Mutating a minibinder against a bacterial methylated-DNA--[protein]-cysteine S-methyltransferase

Target sequence: MKQHTWSHTSFDDTFAYEVLSVVEEIPEGKVATYGQIARLIGKEKNSRLVARALSHAEQFGEFPCHRVVNHAGRLAPGWVEQGFLLMQEGVELKDRNHVDLKKYQWDC

Starting binder sequence: QSLDDMTQEEKKELLYRATKLLFKNGNKSPESIAKMFMQFFPGENYEEVLERAKKILAILEAEAAQ

Folding the sequences together gives this model.
């Protein structure tokens, strides 16, 4: 947690580290959903906060956030490079915006 | 936003950003990069995309050698 923040958009650093610790474990060539990450950290009701934490991941380091998709396998809107990163890892896209979760979702 | 609404300038910027990210992750094949790009933009000219990817990679390789 930032001790003296003047930002009106700051996240709880503890929550962000919990999310990113799970993201770091997603294997190359696999994806996880936001809801899956929320469940793994014991905060199933907070899947939208998972997405927000990931949007600020760079302030905590470099993390494989490209491996996170929504419940339908949809890539993050406005992050077109995500698909290129996934394809380089051998993930086949079902269409320009979706991963086939049956094939690529991390089984953990 | 929509891939279908991108201008040529936006597509060139995307190719640069994608090539830089892929290069950082070990991809030095302009053919691989161009093929990936063509999956998102099948209406583009493959040879033009390939030549642009080659030029971008040459720049990135030169910068990495400094």
């Amino acid at each position: 947690m930032k001790q003296h923040t003047w930002s009106h958009t700051s996240f709880d650093d503890t929550f962000a580290y919990e999310v990113l610790s799970v993201v770091e474990e997603i294997p190359e060539g696999k994806v996880a959903t936001y809801g899956q990450i929320a469940r793994l950290i014991g905060k199933e009701k907070n899947s939208r906060l998972v997405a927000r934490a990931l949007s600020h991941a760079e302030q905590f380091g470099e993390f494989p956030c490209h491996r996170v998709v929504n419940h339908a396998g949809r890539l993050a809107p406005g992050w077109v490079e995500q698909g290129f990163l996934l394809m380089q890892e051998g993930v086949e896209l079902k269409d320009r915006n979706h991963v086939d979760l049956k094939k690529y979702q991390w089984d953990c | 936003q929509s891939l279908d609404d991108m201008t040529q300038e936006e597509k060139k910027e995307l190719l640069y950003r994608a090539t830089k990210l892929l290069f950082k992750n070990g991809n030095k094949s302009p053919e691989s990069i161009a093929k990936m790009f063509m999956q998102f933009f099948p209406g583009e000219n493959y040879e033009e995309v390939l030549e642009r990817a080659k030029k971008i990679l040459a720049i990135l390789e030169a910068e990495a050698a400094q």

All structures and binding effects here are computed rather than measured, and the predictions may be mistaken.

1. R17A and L22E alter helix 1 of the starting binder, the first working design. R17 forms a salt bridge with target E81, and L22 rests against target F84 and Q88. With both mutations present, the binder's hold on the target is predicted to loosen. The variant has no reliably modelled placement, so its contacts cannot be read. Alanine cannot keep the salt bridge, and glutamate brings a charge next to an aromatic ring. Either could be responsible, and neither is kept.

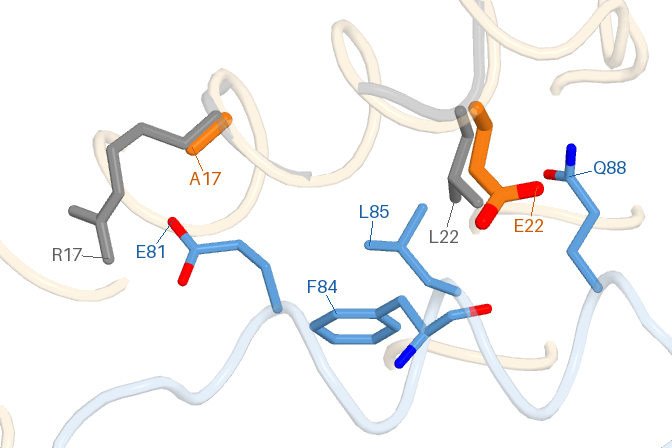
L22E and R17A, overlaid on the earlier design's pose, with old side chains in gray, new ones in orange and target E81, F84, L85 and Q88 in blue. In every panel, a dashed line is a polar contact in that particular model; only those that persist from model to model count as bonds in the text.

2. D4S changes a binder loop residue that pairs with target R96, while L22F enlarges the leucine beside target F84 and Q88. This variant's affinity is estimated to be far lower than that of the working design. Its position on the target is again uncertain. Serine gives up the charge that attracts R96, and a rigid ring may crowd the space that leucine fits, but the two effects cannot be separated. The starting design stays.

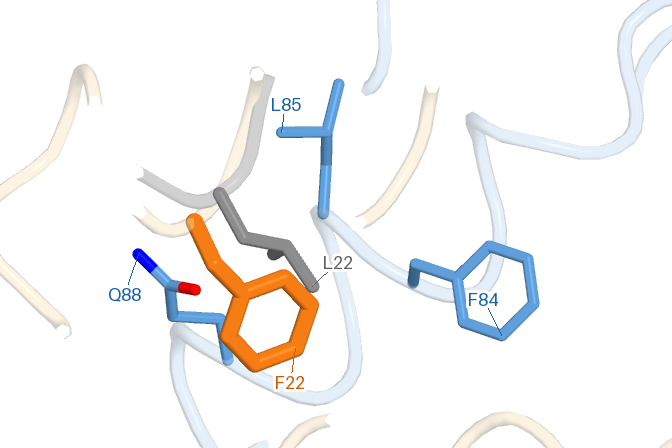
L22F, overlaid on the earlier design's pose, with target F84, L85 and Q88.

3. N25K replaces an asparagine in binder helix 1 that makes a backbone hydrogen bond with target Q88. Computed for N25K: much tighter binding to the target. The lysine lies against target L85, and the hydrogen bond is no longer seen. Lysine has a long hydrocarbon stem, which probably covers the leucine while leaving the charged tip in water, something the shorter asparagine is poorly built to do. N25K enters the working design.

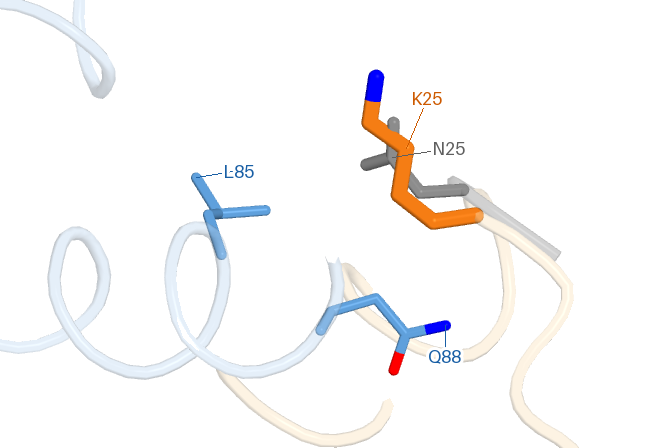
N25K with target L85 and Q88.

4. F40Y adds a hydroxyl to a ring in binder helix 2 that touches target G83, F84, M87 and L93. F40 also has a backbone hydrogen bond with target R96. The mutation is predicted to be neutral for binding. Tyrosine keeps the F84 contact and the R96 bond, and it both touches target V80 and hydrogen-bonds to its backbone. It leaves G83, M87 and L93, while binder L14 loses contact with target E81. The new interactions seem only to repay the lost ones, and F40 stays.

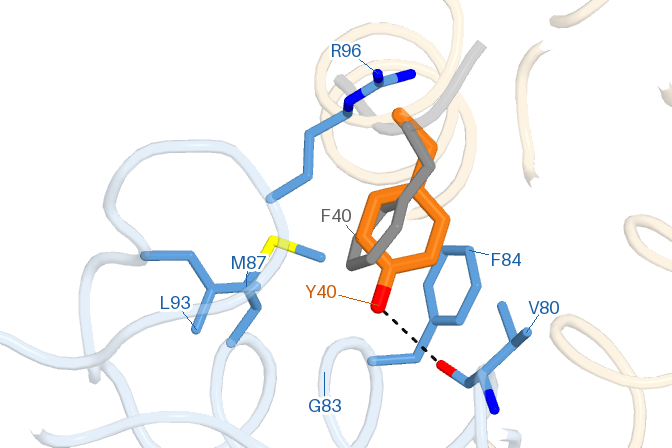
F40Y with target V80, G83, F84, M87, L93 and R96.

5. K12E and A18V in binder helix 1 come together with A53V in helix 3. A18 touches target F84, whereas K12 and A53 have no lasting contact with the target. The prediction for this variant is a gain in affinity. V18 still meets F84, E12 and V53 remain off the interface, and binder L14 loses its contact with target E81. Valine may fill the space beside the ring better than alanine does, although effects of the other mutations on the binder's charge or fold cannot be excluded. All three are carried forward.

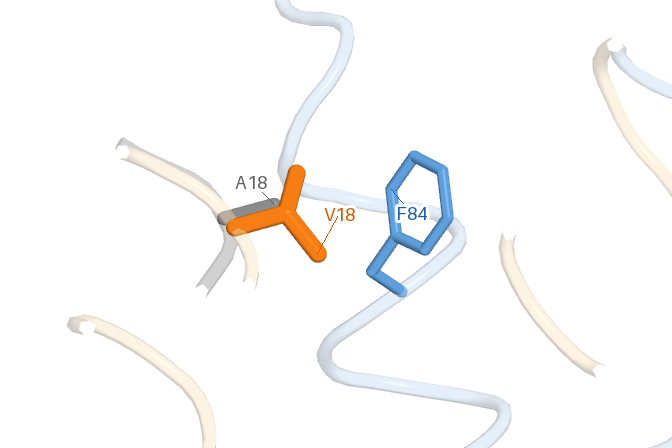
A18V with target F84.

6. L3W and F40W put tryptophan at two binder positions. L3, in the opening loop, touches target V80 and R96, and F40 lies against target G83, F84, M87, L93 and R96. Provided both mutations are present, the binder's hold is expected to loosen. Each tryptophan keeps its predecessor's contacts, and W3 adds a hydrogen bond to target N97, but binder F37 comes away from target F84. The extra bulk may disturb the neighboring fit by more than the new bond is worth. Neither mutation is kept.

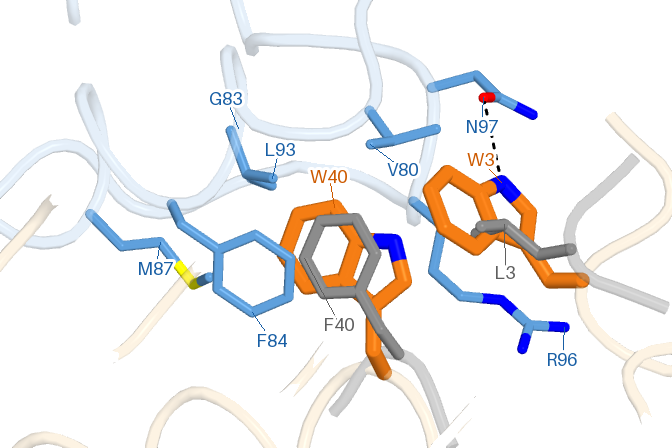
F40W and L3W with target V80, G83, F84, M87, L93, R96 and N97.

7. R17M and L22K change the binder arginine that pairs with target E81 and the leucine that meets target F84 and Q88. Affinity is estimated to fall far below that of the working design. No dependable bound structure emerges, so any explanation rests on chemistry alone. Methionine has much of arginine's length but none of its charge, and lysine introduces a charge where leucine offered a compact nonpolar surface. Either or both may do the damage, and the working design is unchanged.

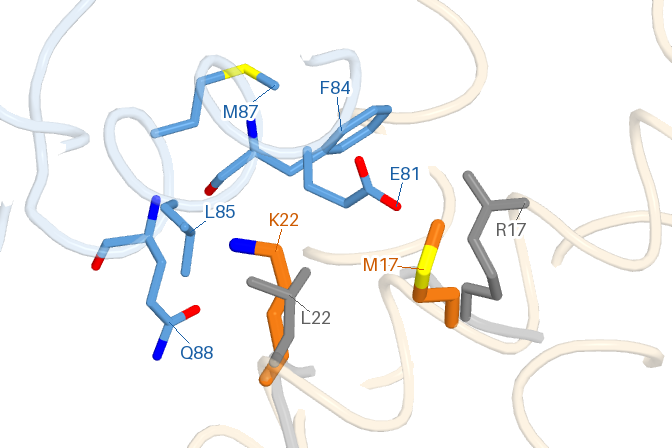
L22K and R17M, overlaid on the earlier design's pose, with target E81, F84, L85, M87 and Q88.

8. F37Y, Q39L and F40E all lie in binder helix 2. F37 touches target F84, Q39 only grazes target M87 and R96, and F40 covers target G83, F84, M87, L93 and R96. Computed for the three together: weaker binding. Y37 and L39 make much the same contacts as before, while E40 gives up G83 and L93. Binder F41 now reaches F84, but binder L3 leaves target V80 and R96, and the salt bridge from binder D4 to R96 breaks. A carboxylate on this largely nonpolar patch may shift the interface, though its effect is not isolated. None of the three is kept.

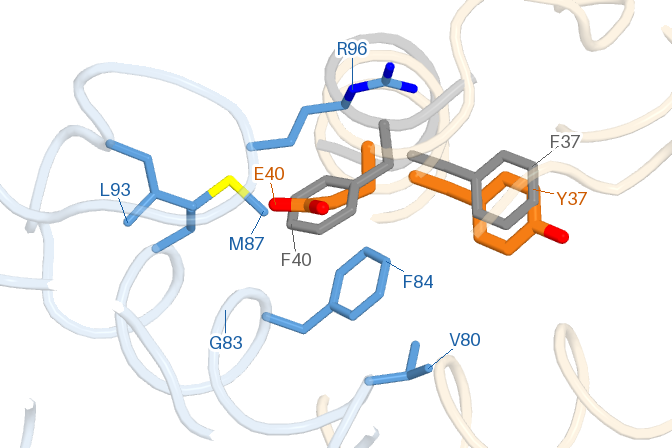
F40E and F37Y with target V80, G83, F84, M87, L93 and R96.

9. G26Q gives a side chain to a glycine in the loop after binder helix 1, where it just brushes target Q88. The mutation is predicted to be unfavorable for binding. Glutamine finds no stable partner on the target, and binder L22 loses contact with target F84. Glycine allows backbone angles that other residues adopt with difficulty, so it may let this loop turn in a way that positions the helix. G26 stays.

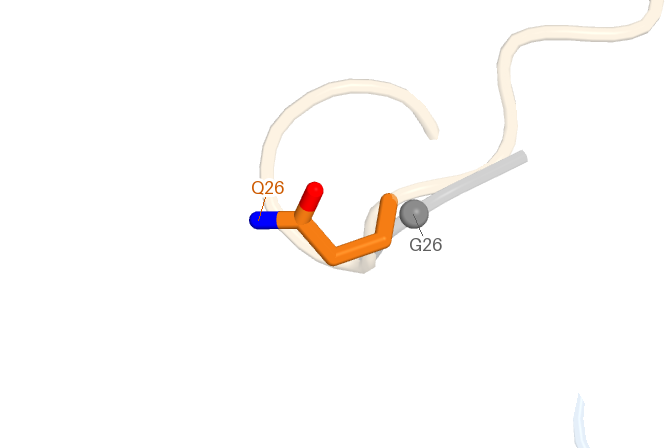
G26Q, with no target residue close enough to be drawn.

10. L3Y and D4Q in the binder's opening loop accompany L21Q in helix 1. L3 touches target V80 and R96, D4 pairs with R96, and L21 lies against target E81 and L85. This variant gives a large predicted loss of affinity. Y3 keeps only V80, Q4 has no persistent contact, and Q21 scarcely reaches E81 and L85. Binder K25 also comes off L85. Releasing R96 and uncovering L85 are both plausible causes, in unknown proportion. The working design stays as it is.

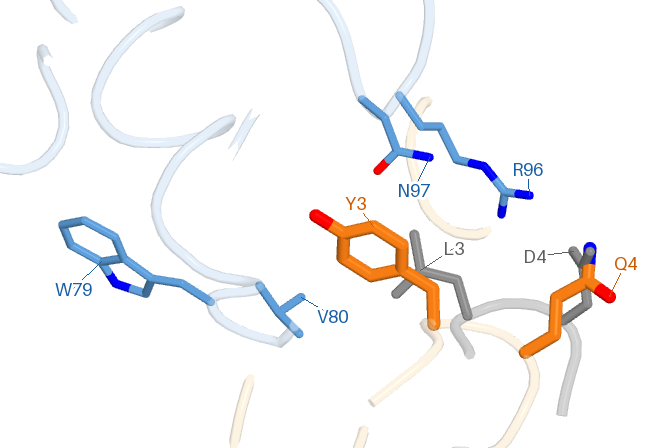
L3Y and D4Q with target W79, V80, R96 and N97.

11. K25N restores the binder's original asparagine in place of the lysine on target L85, and F37W enlarges a helix 2 ring that touches target F84. With this pair present, the modelled hold on the target loosens. N25 regains the backbone hydrogen bond with target Q88 but does not cover L85, and W37 still meets F84. Since N25K alone improves the prediction in variant 3, its reversal is the likely cause, and the tryptophan's own effect is unknown. K25 and F37 stay.

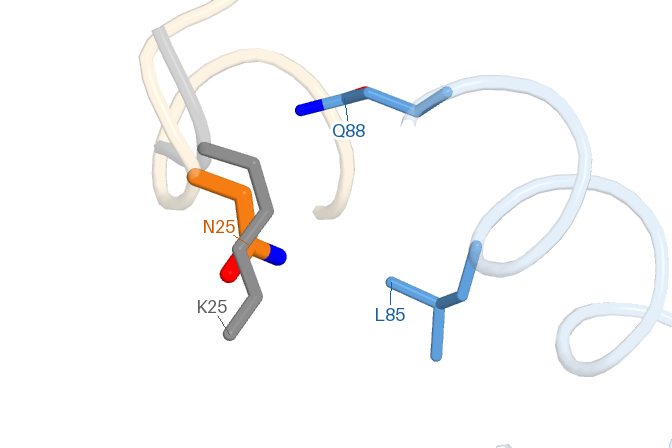
K25N with target L85 and Q88.

12. L3M changes the binder loop leucine on target V80 and R96, and Q39F changes the helix 2 glutamine that lightly touches target M87 and R96. This variant's affinity is estimated to be higher than that of the working design. M3 contacts only V80, while F39 settles against target M87, L93 and D95. The ring probably helps by extending the interface over nonpolar surface that glutamine hardly reaches, although neither mutation is tested alone. Both join the working design.

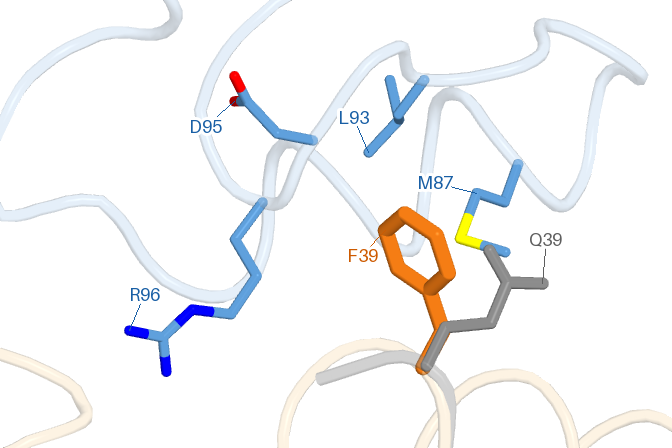
Q39F with target M87, L93, D95 and R96.

13. L14I moves the branch point of a side chain in binder helix 1 that rests on target V80. Computed for L14I: essentially unaltered binding. Isoleucine touches V80 too, which suggests that this contact does not depend on the exact shape of the nonpolar side chain. L14 stays.

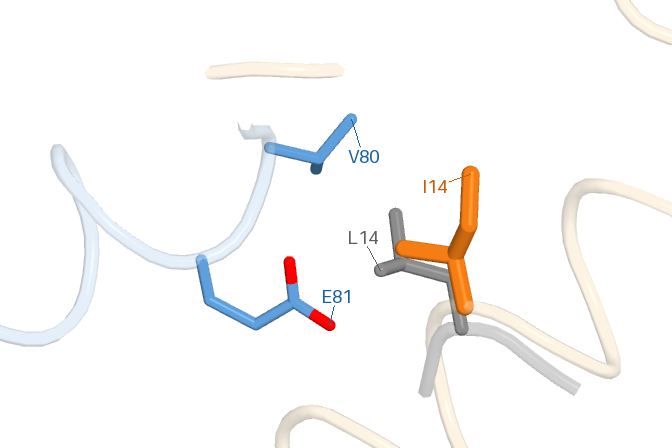
L14I with target V80 and E81.

14. L14M replaces the same binder leucine, next to target V80, with a longer, unbranched side chain. The mutation is expected to be neutral for binding. Methionine keeps V80 and also reaches target E81. Touching a charged residue may add little hydrophobic burial, or the benefit may be spent on ordering a more flexible side chain. The working design keeps leucine.

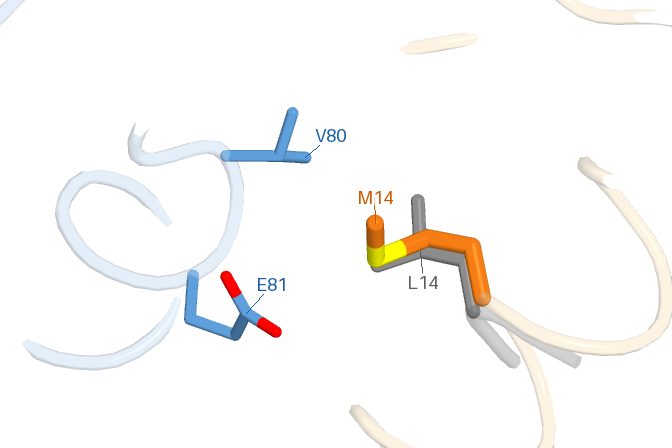
L14M with target V80 and E81.

15. F40Q puts a neutral amide in place of the binder ring that lies on target G83, F84, M87, L93 and R96. Predicted affinity is about level with that of the working design. Glutamine keeps F84, M87 and R96, makes a backbone hydrogen bond with R96, and lets go of G83 and L93. A ring therefore seems dispensable here, perhaps because binder F39 now also covers M87 and L93. The mutation is not carried forward.

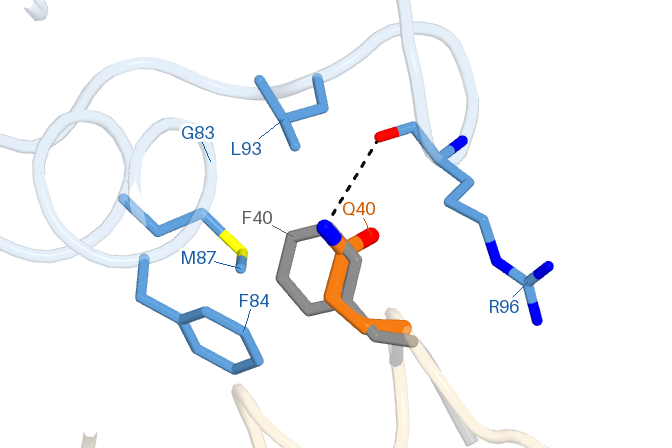
F40Q with target G83, F84, M87, L93 and R96.

16. N27G removes a binder loop side chain that lies against target Q88 and hydrogen-bonds to it. Provided N27G is present, the binder's hold is predicted to loosen. Glycine makes no lasting contact with the target, and binder K25 and K28 now touch Q88 instead. Their contact apparently does not replace the hydrogen bond, and a second consecutive glycine may also make the loop too flexible. N27 stays.

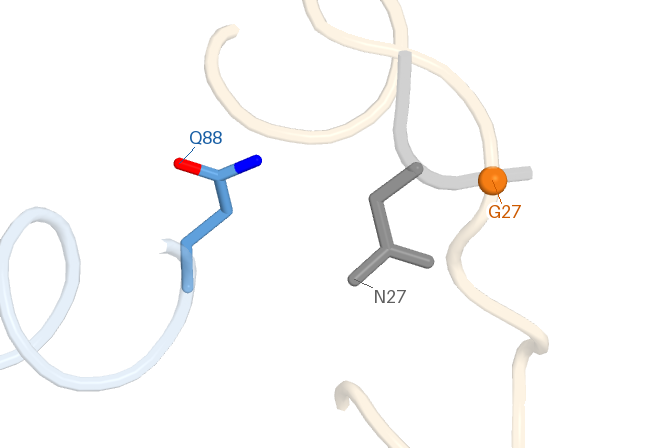
N27G with target Q88.

The best design overall is variant 12, which carries L3M, K12E, A18V, N25K, Q39F and A53V. It is predicted to bind far better than the starting design, and its interface is modelled with confidence.

Final binder sequence: QSMDDMTQEEKEELLYRVTKLLFKKGNKSPESIAKMFMFFFPGENYEEVLERVKKILAILEAEAAQ

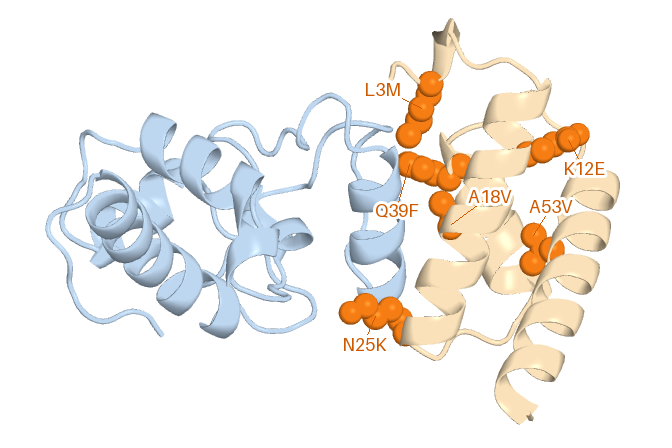
The whole final complex, with the target in pale blue, the binder in pale orange and the side chains that differ from the start as orange spheres.

The predictions favor a binder that covers the nonpolar face of the target helix from V80 to Q88. Binder V18, L22, M36, F37 and F40 surround target F84, binder L21 and K25 cover target L85, and binder M3 and L14 meet target V80. The clearest single gain comes from lysine at binder position 25, probably through its long stem. Valine at 18 and a phenylalanine at 39 that reaches target M87 and L93 also appear favorable, though each arrives with other mutations.

Around this core, the favored designs keep polar partners: an acid at binder position 4 for target R96, a base at 17 for target E81, and asparagine at 27 for target Q88, with glycine beside it at 26. The two salt bridges are only mutated in combinations, so their separate worth is uncertain. Binder position 14 accepts isoleucine or methionine, and position 40 accepts tyrosine or glutamine, without predicted gain. The predictions argue directly against G26Q and N27G. From combined mutations, they also argue against charged or aromatic residues at 22, glutamine at 21, large rings at 3, and tryptophan or glutamate at 40.